Antibody variants against a heavy metal-binding domain-containing protein

A strand glutamate, paired with an antibody arginine, was the most distinctive residue of this acidic site. The target was a heavy metal-binding domain-containing protein from Enterococcaceae, possibly one domain of it, and the binder was an antibody Fv. Nothing was measured in a lab: every structure and outcome was computed.

Target sequence: MSTHEQNQDYYVKEILLSTGNVNRPYIVRDIAFATETFDLDVFNESSDLNELLSGVKQQLKERAASYGASAVINCHFDHNHINDGEHKYIKIFAYGTIVQYTQTTIG

Starting design: VH: EVQLLESGGRLVQPGGSLTLSCAASGFKFDINAMSWLRQAPGKGLEWVSGINSDGSRIYYAASVKGRFTISRDNSKNTLYLQMNSLTADDTAVYYCAKTKRSFTPGSELLYWGQGTLVTVSS VL: DIQMTQSPSTLSASVGDRVNITCRASQSIGNYLAWYQQKPGKAPKFLMYKASKLYTGVPSRFSGSGSGTEFTLTISSLQPDDFATYYCQHSDFYSMTFGQGTKVEIK

Structure prediction before any mutation:
Amino acid sequence: MSTHEQNQDYYVKEILLSTGNVNRPYIVRDIAFATETFDLDVFNESSDLNELLSGVKQQLKERAASYGASAVINCHFDHNHINDGEHKYIKIFAYGTIVQYTQTTIG
Amino acid sequence: EVQLLESGGRLVQPGGSLTLSCAASGFKFDINAMSWLRQAPGKGLEWVSGINSDGSRIYYAASVKGRFTISRDNSKNTLYLQMNSLTADDTAVYYCAKTKRSFTPGSELLYWGQGTLVTVSS
Amino acid sequence: DIQMTQSPSTLSASVGDRVNITCRASQSIGNYLAWYQQKPGKAPKFLMYKASKLYTGVPSRFSGSGSGTEFTLTISSLQPDDFATYYCQHSDFYSMTFGQGTKVEIK
Repeated sequence: MSTHEQNQDYYVKEILLSTGNVNRPYIVRDIAFATETFDLDVFNESSDLNELLSGVKQQLKERAASYGASAVINCHFDHNHINDGEHKYIKIFAYGTIVQYTQTTIG
Repeated sequence: EVQLLESGGRLVQPGGSLTLSCAASGFKFDINAMSWLRQAPGKGLEWVSGINSDGSRIYYAASVKGRFTISRDNSKNTLYLQMNSLTADDTAVYYCAKTKRSFTPGSELLYWGQGTLVTVSS
Repeated sequence: DIQMTQSPSTLSASVGDRVNITCRASQSIGNYLAWYQQKPGKAPKFLMYKASKLYTGVPSRFSGSGSGTEFTLTISSLQPDDFATYYCQHSDFYSMTFGQGTKVEIK
């Protein structure tokens, strides 16, 4: 068990993702991008989009964590089906706005 | 047909170094995550290291971090494991494996090679 | 990291017996658990995923159950081909962890 991996995994789990805004004051830090590519067979074997998108969701959270940020908002997810003549595969793209909350608690 | 062929296993002295290779065929290597695993004689399976499709995300088990380096050459459909500062605890059959997808909860090791034996002994 | 503990370590059984193998996780992993079968001198073979789903080509006498922290692999009527060592496995975003294995031997 790696101490580095344990600490980063815990913090990353706390990062919020939203496809819209959040109702908290914040500053904008950057844009996060994520991608994952699958064989078409893997895509067809999964019926749960939450599982399929879990990799790109994690990447967005990891990028936000590298800024010490709180959330990624206005997330967008898209995909492309690719056939290069030999293989069929899916490429998923995601992006969002990395934000850091400016108010931690109400005292 | 998916095929994974490990090579490079041999006898090395403690403190020595060794590079393992895994030749892949029968699937689109450059979009698939890969792992190295090992099994000491008479012991259970241990995950060693993993790498995503383009090499931008690399992970190691605590027991090998800092000593082992995973890499891949997508133009040659080959996975590598550079092993340094070897000890007797590293003696094992080393397997390469294709994961179902990138590292995510529930990722499974669908296809395994036949393994290559590394022995670390004086 | 999450620890996976299997029981029993060794199980003696006869052809036709119903066999149960238990895997316990140190914290909840939902249903993200896979099972593998390994015969001496061979690479492991993927058997089941998501705790209860059979991989293609696996005989229907294999079944799985459980969620959270406790999981069971069941062989309803043991066949000669089933004498092997069985491993449970969980992965997260950073690592993979196996149980220590359960050897099923002929009585």

Residues were numbered sequentially along each chain, not by an antibody scheme. Each variant was built on and compared with the template, meaning the best design up to that point.

The first swap was light-chain Y94D in CDR-L3, where the tyrosine lay against target Asp9 and hydrogen-bonded to Gln58 and Glu62. With it, the binder was predicted to bind less avidly. The aspartate found no lasting partner, probably being too short for those bonds and poorly suited to acidic neighbours.

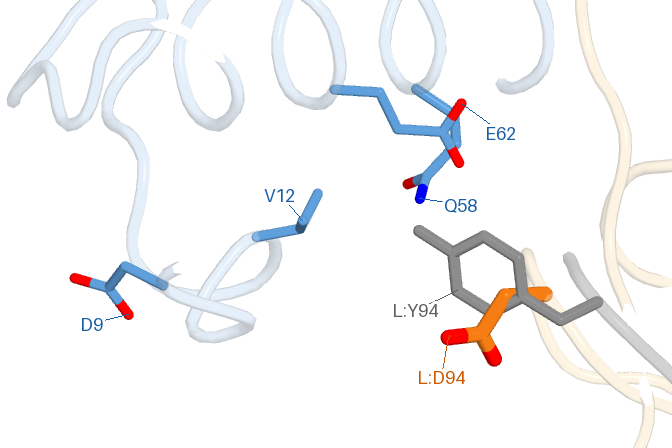
Light-chain Y94D, with the old side chain gray, the new one orange, and target Asp9, Gln58 and Glu62 blue. Throughout, dashed lines are the polar contacts of just the one model drawn; some don't hold up in repeat predictions, and the text doesn't count them.

Heavy-chain R101K changed the CDR-H3 arginine that formed a salt bridge with target Glu36, rested on Phe38 and hydrogen-bonded to the backbone of Glu51 and Leu52. Predicted affinity sank below the template's. Lysine kept only the contact with Glu51, suggesting that positive charge could not replace the reach and multiple donors of arginine's guanidinium group.

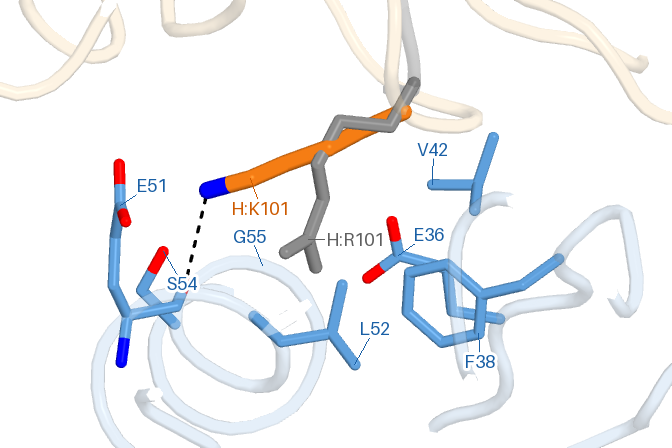
Heavy-chain R101K with target Glu36, Phe38, Glu51 and Leu52.

Heavy-chain K28L and S102D came with light-chain F93G. On the target, the lysine had met Asp84, His87 and Tyr89, the serine Glu36, and the phenylalanine Ser54 and Gln58. The predicted direction of binding was downward. The binder moved, leucine lost the Asp84 salt bridge, aspartate sat against the like-charged Glu36, and glycine offered only a backbone bond to Gln58. Any of these could have contributed.

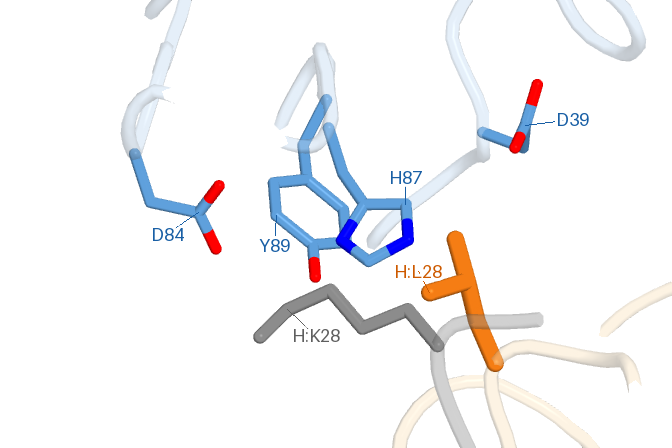
Heavy-chain K28L with target Asp84, His87 and Tyr89.

Heavy-chain R101T put a small polar residue in place of the arginine spanning target Glu36, Phe38, Glu51 and Leu52. The computed verdict was detrimental. The binder shifted and threonine touched only Phe38. Like lysine, it apparently could not tie the target's strand to its helix.

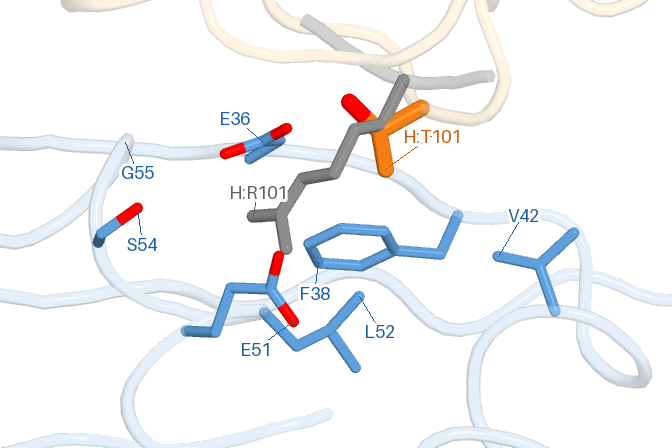
Heavy-chain R101T with target Glu36, Phe38, Glu51 and Leu52.

Heavy-chain F103E replaced a CDR-H3 phenylalanine that had no consistent partner. Carrying it, the binder was expected to attach more firmly, and this became the template. Glutamate lay against target Glu36, hardly an obvious match. However, the binder resettled, with new salt bridges from heavy-chain Lys98 to target Asp39 and from heavy-chain Lys100 and Arg101 to target Glu51, so the benefit may have been indirect.

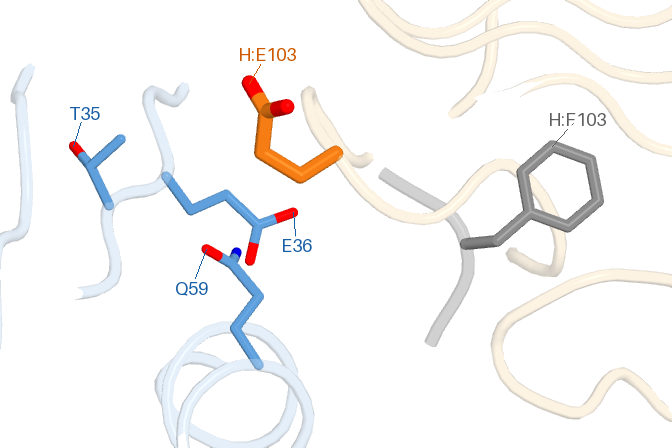
Heavy-chain F103E with target Thr35, Glu36 and Gln59, the old binder laid onto the new pose.

Light-chain Y32N changed a CDR-L1 tyrosine that had initially bonded to target Glu51 but was unengaged in this template. The variant was predicted to perform on par with it. Asparagine also stayed clear of the target, while a salt bridge to target Asp48 passed from light-chain Lys50 to Lys53. The swap was not kept.

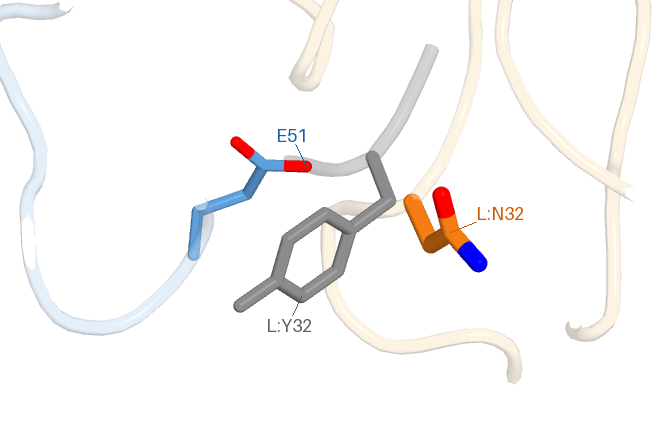
Light-chain Y32N with target Glu51.

Heavy-chain L110V was combined with light-chain Y32F and Y94T. The CDR-H3 leucine had touched target Val42, light-chain Tyr32 was free, and light-chain Tyr94 held target Gln58 and Glu62. With these swaps, the modelled binder bound far less avidly. Neither valine nor phenylalanine engaged the target, and threonine bonded to target Asp9 instead. The shortened side chains were the likely cause, though their shares were unresolved.

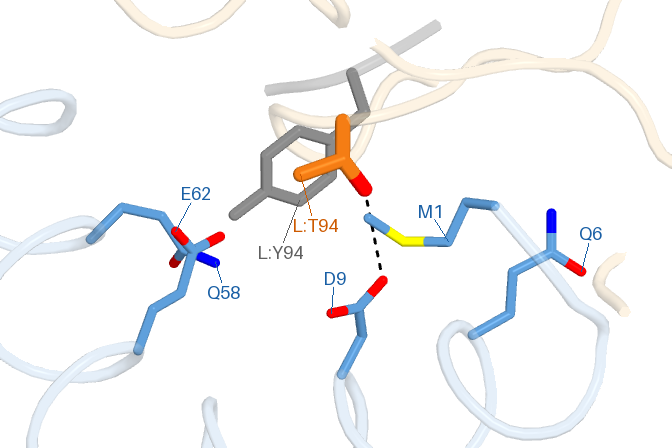
Light-chain Y94T with target Asp9, Gln58 and Glu62.

Heavy-chain L110Q and light-chain Y94M again replaced the partners of target Val42 and of Gln58 and Glu62. Predicted affinity fell far below the template's. In an altered pose, glutamine made no stable contact and methionine only grazed target Asp9 and Glu62. Losing both a hydrophobic contact and the tyrosine's hydrogen bonds plausibly explained the fall.

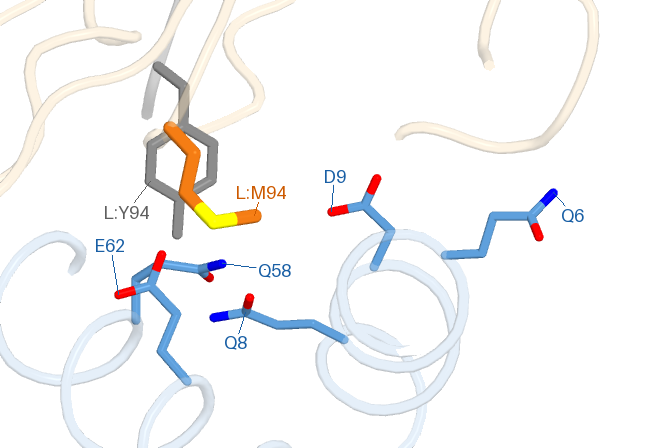
Light-chain Y94M with target Asp9, Gln58 and Glu62.

Heavy-chain L110T and light-chain Y94G changed those same contacts, alongside light-chain Y49N at a framework tyrosine that brushed target Glu45 and Ser46. Computed binding moved downward. None of the new residues held the target. The binder repositioned, and heavy-chain Lys100 gained bonds to target Asp39 and Asp41, perhaps cushioning the loss.

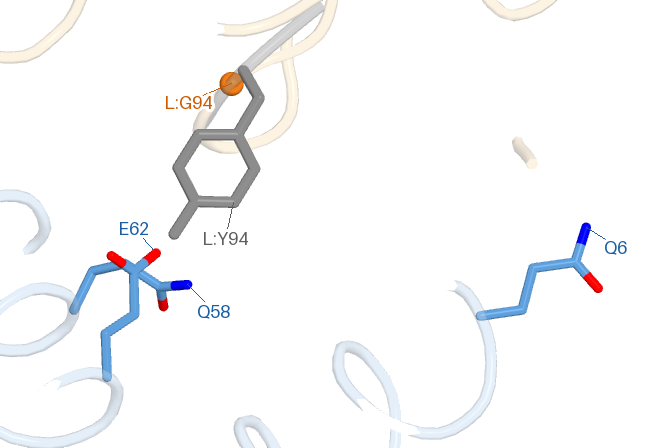
Light-chain Y94G with target Gln6, Gln58 and Glu62.

Heavy-chain N32S changed a CDR-H1 asparagine that skimmed target Asp39, while heavy-chain E103F restored phenylalanine in place of the glutamate beside target Glu36. The pair was predicted to be detrimental. Serine had no partner, and the ring lay against target Glu36 and Gly55. The binder moved and heavy-chain Lys98 lost its bridge to target Asp39, consistent with undoing the earlier gain, although neither swap was isolated here.

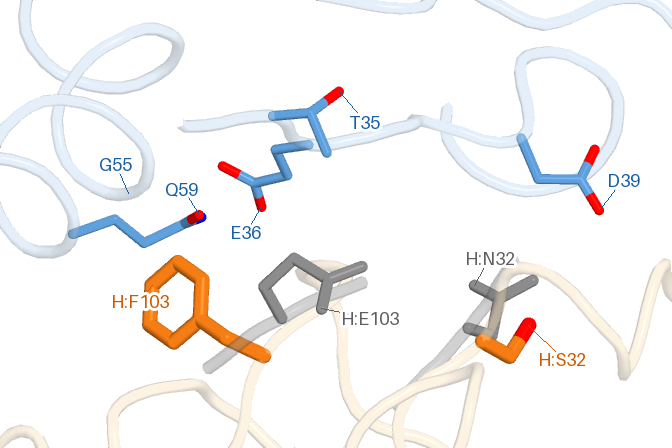
Heavy-chain E103F and N32S with target Glu36, Asp39 and Gly55.

Heavy-chain K100S came with light-chain Y55R in CDR-L2. The lysine had touched target Val42 and paired with Glu51, and the tyrosine had leaned on target Glu45. Carrying both, the binder was expected to attach more firmly, and it became the template. Serine nestled against target Phe38 and Phe43, while arginine had no settled partner. The backbones of heavy-chain Ser100 and Ser102 now bonded to those of target Asp39 and Thr37. A smaller residue may have let CDR-H3 lie along the strand, outweighing several lost salt bridges, but neither swap was tried alone.

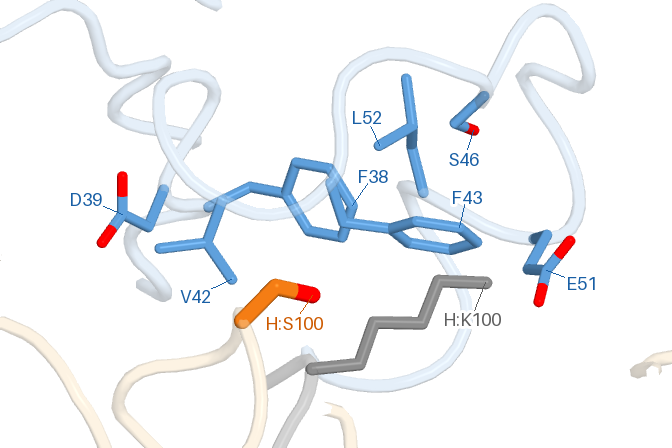
Heavy-chain K100S with target Phe38, Asp39, Val42, Phe43 and Glu51.

Light-chain K53R replaced a CDR-L2 lysine in faint contact with target Asp48. In the prediction, it performed about as well as the template, which was retained. Arginine formed a salt bridge with target Glu51, but heavy-chain Leu110 lost target Val42, possibly an even trade.

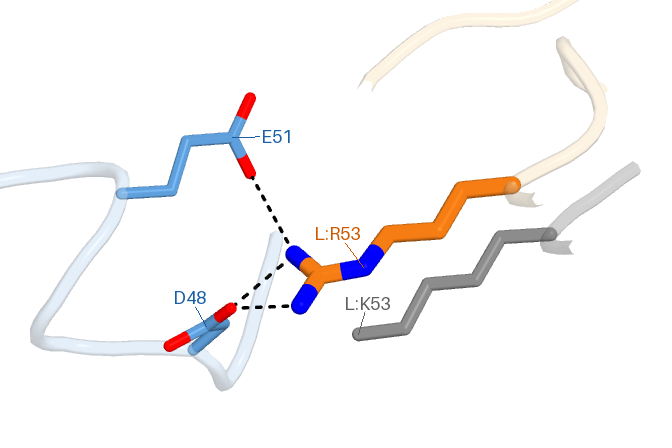
Light-chain K53R with target Asp48 and Glu51.

Heavy-chain F27T and P105I were joined by light-chain Y32N. The CDR-H1 phenylalanine had grazed target Asp39, Val42 and His87, while the proline and tyrosine were unengaged. With these swaps, the binder was predicted to bind more avidly, and all were carried forward. Of the new residues, only threonine even brushed the target, at His87, so direct contacts did not explain the gain. Elsewhere, heavy-chain Lys98 regained target Asp39, and heavy-chain Lys28 and Arg101 made hydrogen bonds to target His87 and Leu52, respectively.

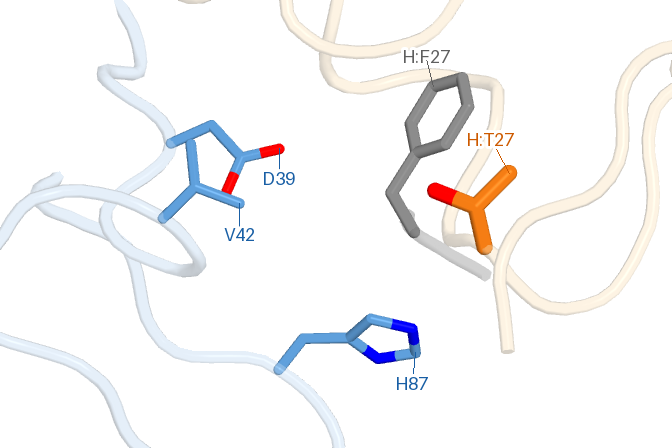
Heavy-chain F27T with target Asp39, Val42 and His87.

Light-chain K53R was tried on this new template, where the lysine lay along target Glu45 and paired with Glu51. Predicted affinity stayed about level, and the swap was left out. Arginine added a salt bridge to Glu45, perhaps worth little after the cost of shedding water.

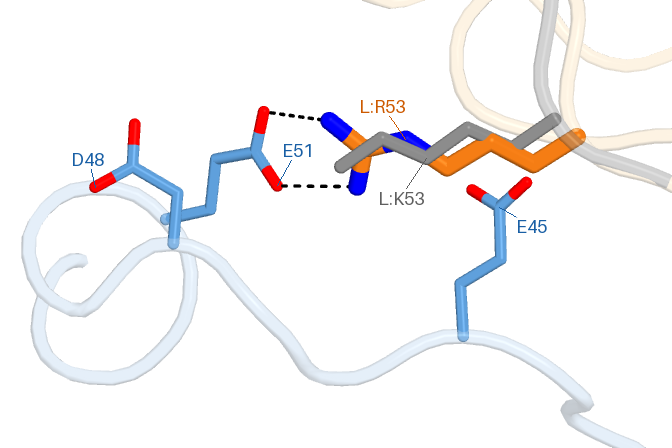
Light-chain K53R with target Glu45, Asp48 and Glu51.

Heavy-chain S100H and S102N came with light-chain Y94R. The serines had lined target Thr37, Phe38, Asp39 and Phe43, and the tyrosine had bonded to target Gln58 and Glu62. The predicted direction was steeply downward. Histidine and asparagine preserved the backbone pairing, whereas arginine bridged to Glu62 but lost Gln58, and CDR-H1 lost contacts with target His87 and Tyr89. Earlier variants made the missing tyrosine a suspect, though added bulk along the strand could also have mattered.

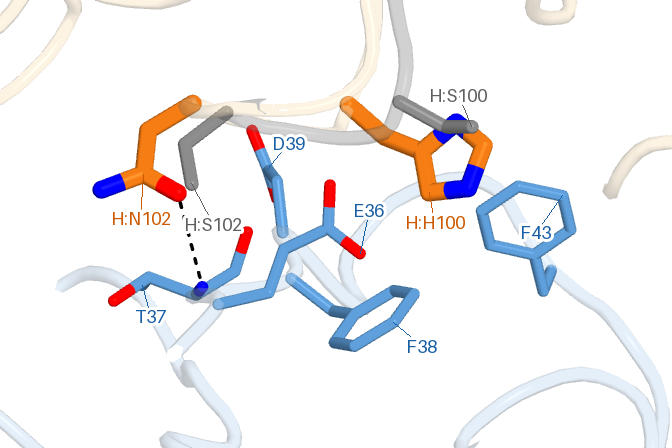
Heavy-chain S100H and S102N with target Thr37, Phe38, Asp39 and Phe43.

Heavy-chain S56D, at a CDR-H2 serine without a partner, accompanied light-chain K53R, at the lysine contacting target Glu45 and Glu51. The computed verdict was inconsequential, and neither was kept. Aspartate remained unengaged, and arginine's extra bridge to Glu45 again seemed to add little.

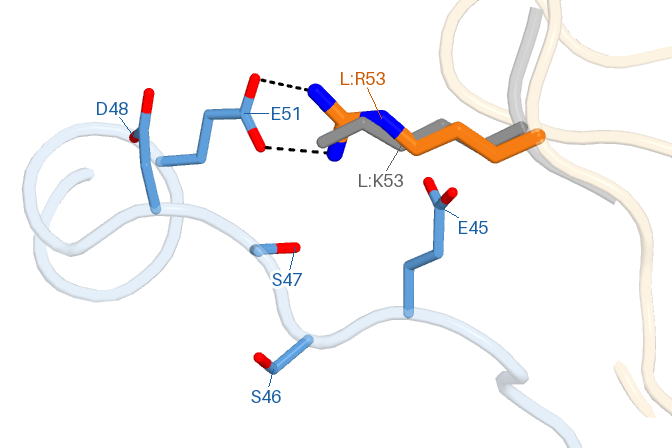
Light-chain K53R with target Glu45, Asp48 and Glu51.

Heavy-chain N32S was then made alone, at an asparagine now hydrogen-bonded to target Asp39. The binder was expected to attach about as firmly, and the template stood. Serine lost the bond, which was perhaps dispensable because heavy-chain Lys98 and Ser100 also held that aspartate.

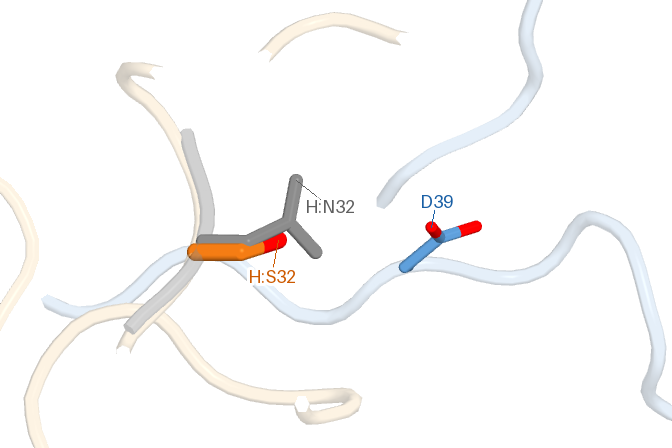
Heavy-chain N32S with target Asp39.

Heavy-chain Y111L replaced a CDR-H3 tyrosine resting on target Val42. The variant's modelled performance was on par with the template's, and it was not adopted. Leucine gave up the contact, suggesting that the ring had contributed little.

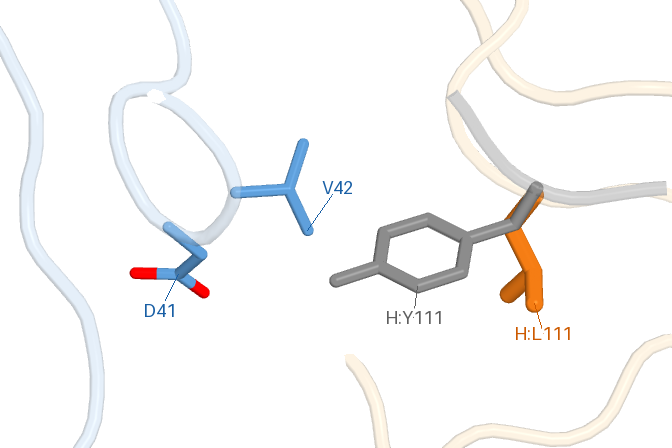
Heavy-chain Y111L with target Asp41 and Val42.

The best design overall carried heavy-chain F27T, K100S, F103E and P105I with light-chain Y32N and Y55R. It was predicted to bind far better than the starting design, and its interface was modelled with confidence.

Final design: VH: EVQLLESGGRLVQPGGSLTLSCAASGTKFDINAMSWLRQAPGKGLEWVSGINSDGSRIYYAASVKGRFTISRDNSKNTLYLQMNSLTADDTAVYYCAKTSRSETIGSELLYWGQGTLVTVSS VL: DIQMTQSPSTLSASVGDRVNITCRASQSIGNNLAWYQQKPGKAPKFLMYKASKLRTGVPSRFSGSGSGTEFTLTISSLQPDDFATYYCQHSDFYSMTFGQGTKVEIK

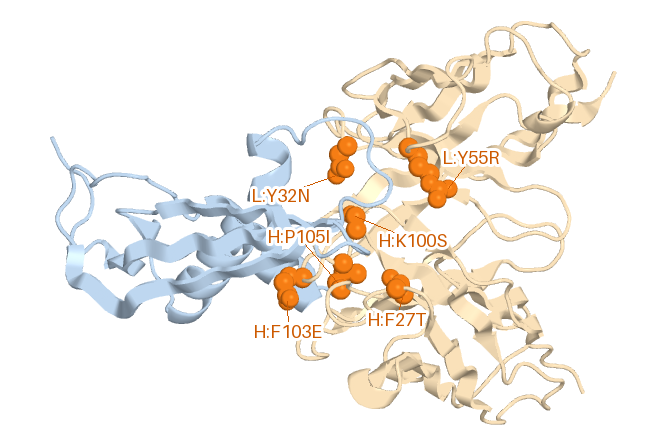
The whole final complex, with the target pale blue, the binder pale orange and the side chains that differ from the start as orange spheres.

The predictions favored a binder that laid CDR-H3 along the target strand from Glu36 to Asp39. Heavy-chain position 101 called for arginine, linking target Glu36 to the backbone of Glu51 and Leu52. Serines at heavy-chain 100 and 102 suited the backbone pairing, though neither was tested alone, and glutamate outdid phenylalanine at 103. Heavy-chain Lys98 supplied a positive partner for target Asp39. Leucine was the safest choice at heavy-chain 110, against hydrophobic target Val42 and Phe43, with the caveat that it was only ever replaced together with light-chain Tyr94.

On the light chain, the predictions favored keeping that tyrosine, with its ring and hydroxyl, against target Gln58 and Glu62, since every variant lacking it fared worse. Heavy-chain 32 and 111 and light-chain 53 tolerated the single swaps tried, and extra salt bridges from the last brought no predicted gain despite the acidic surface. The swaps to avoid were those that removed light-chain Tyr94 or heavy-chain Arg101, even when, as with lysine for arginine, the change looked conservative.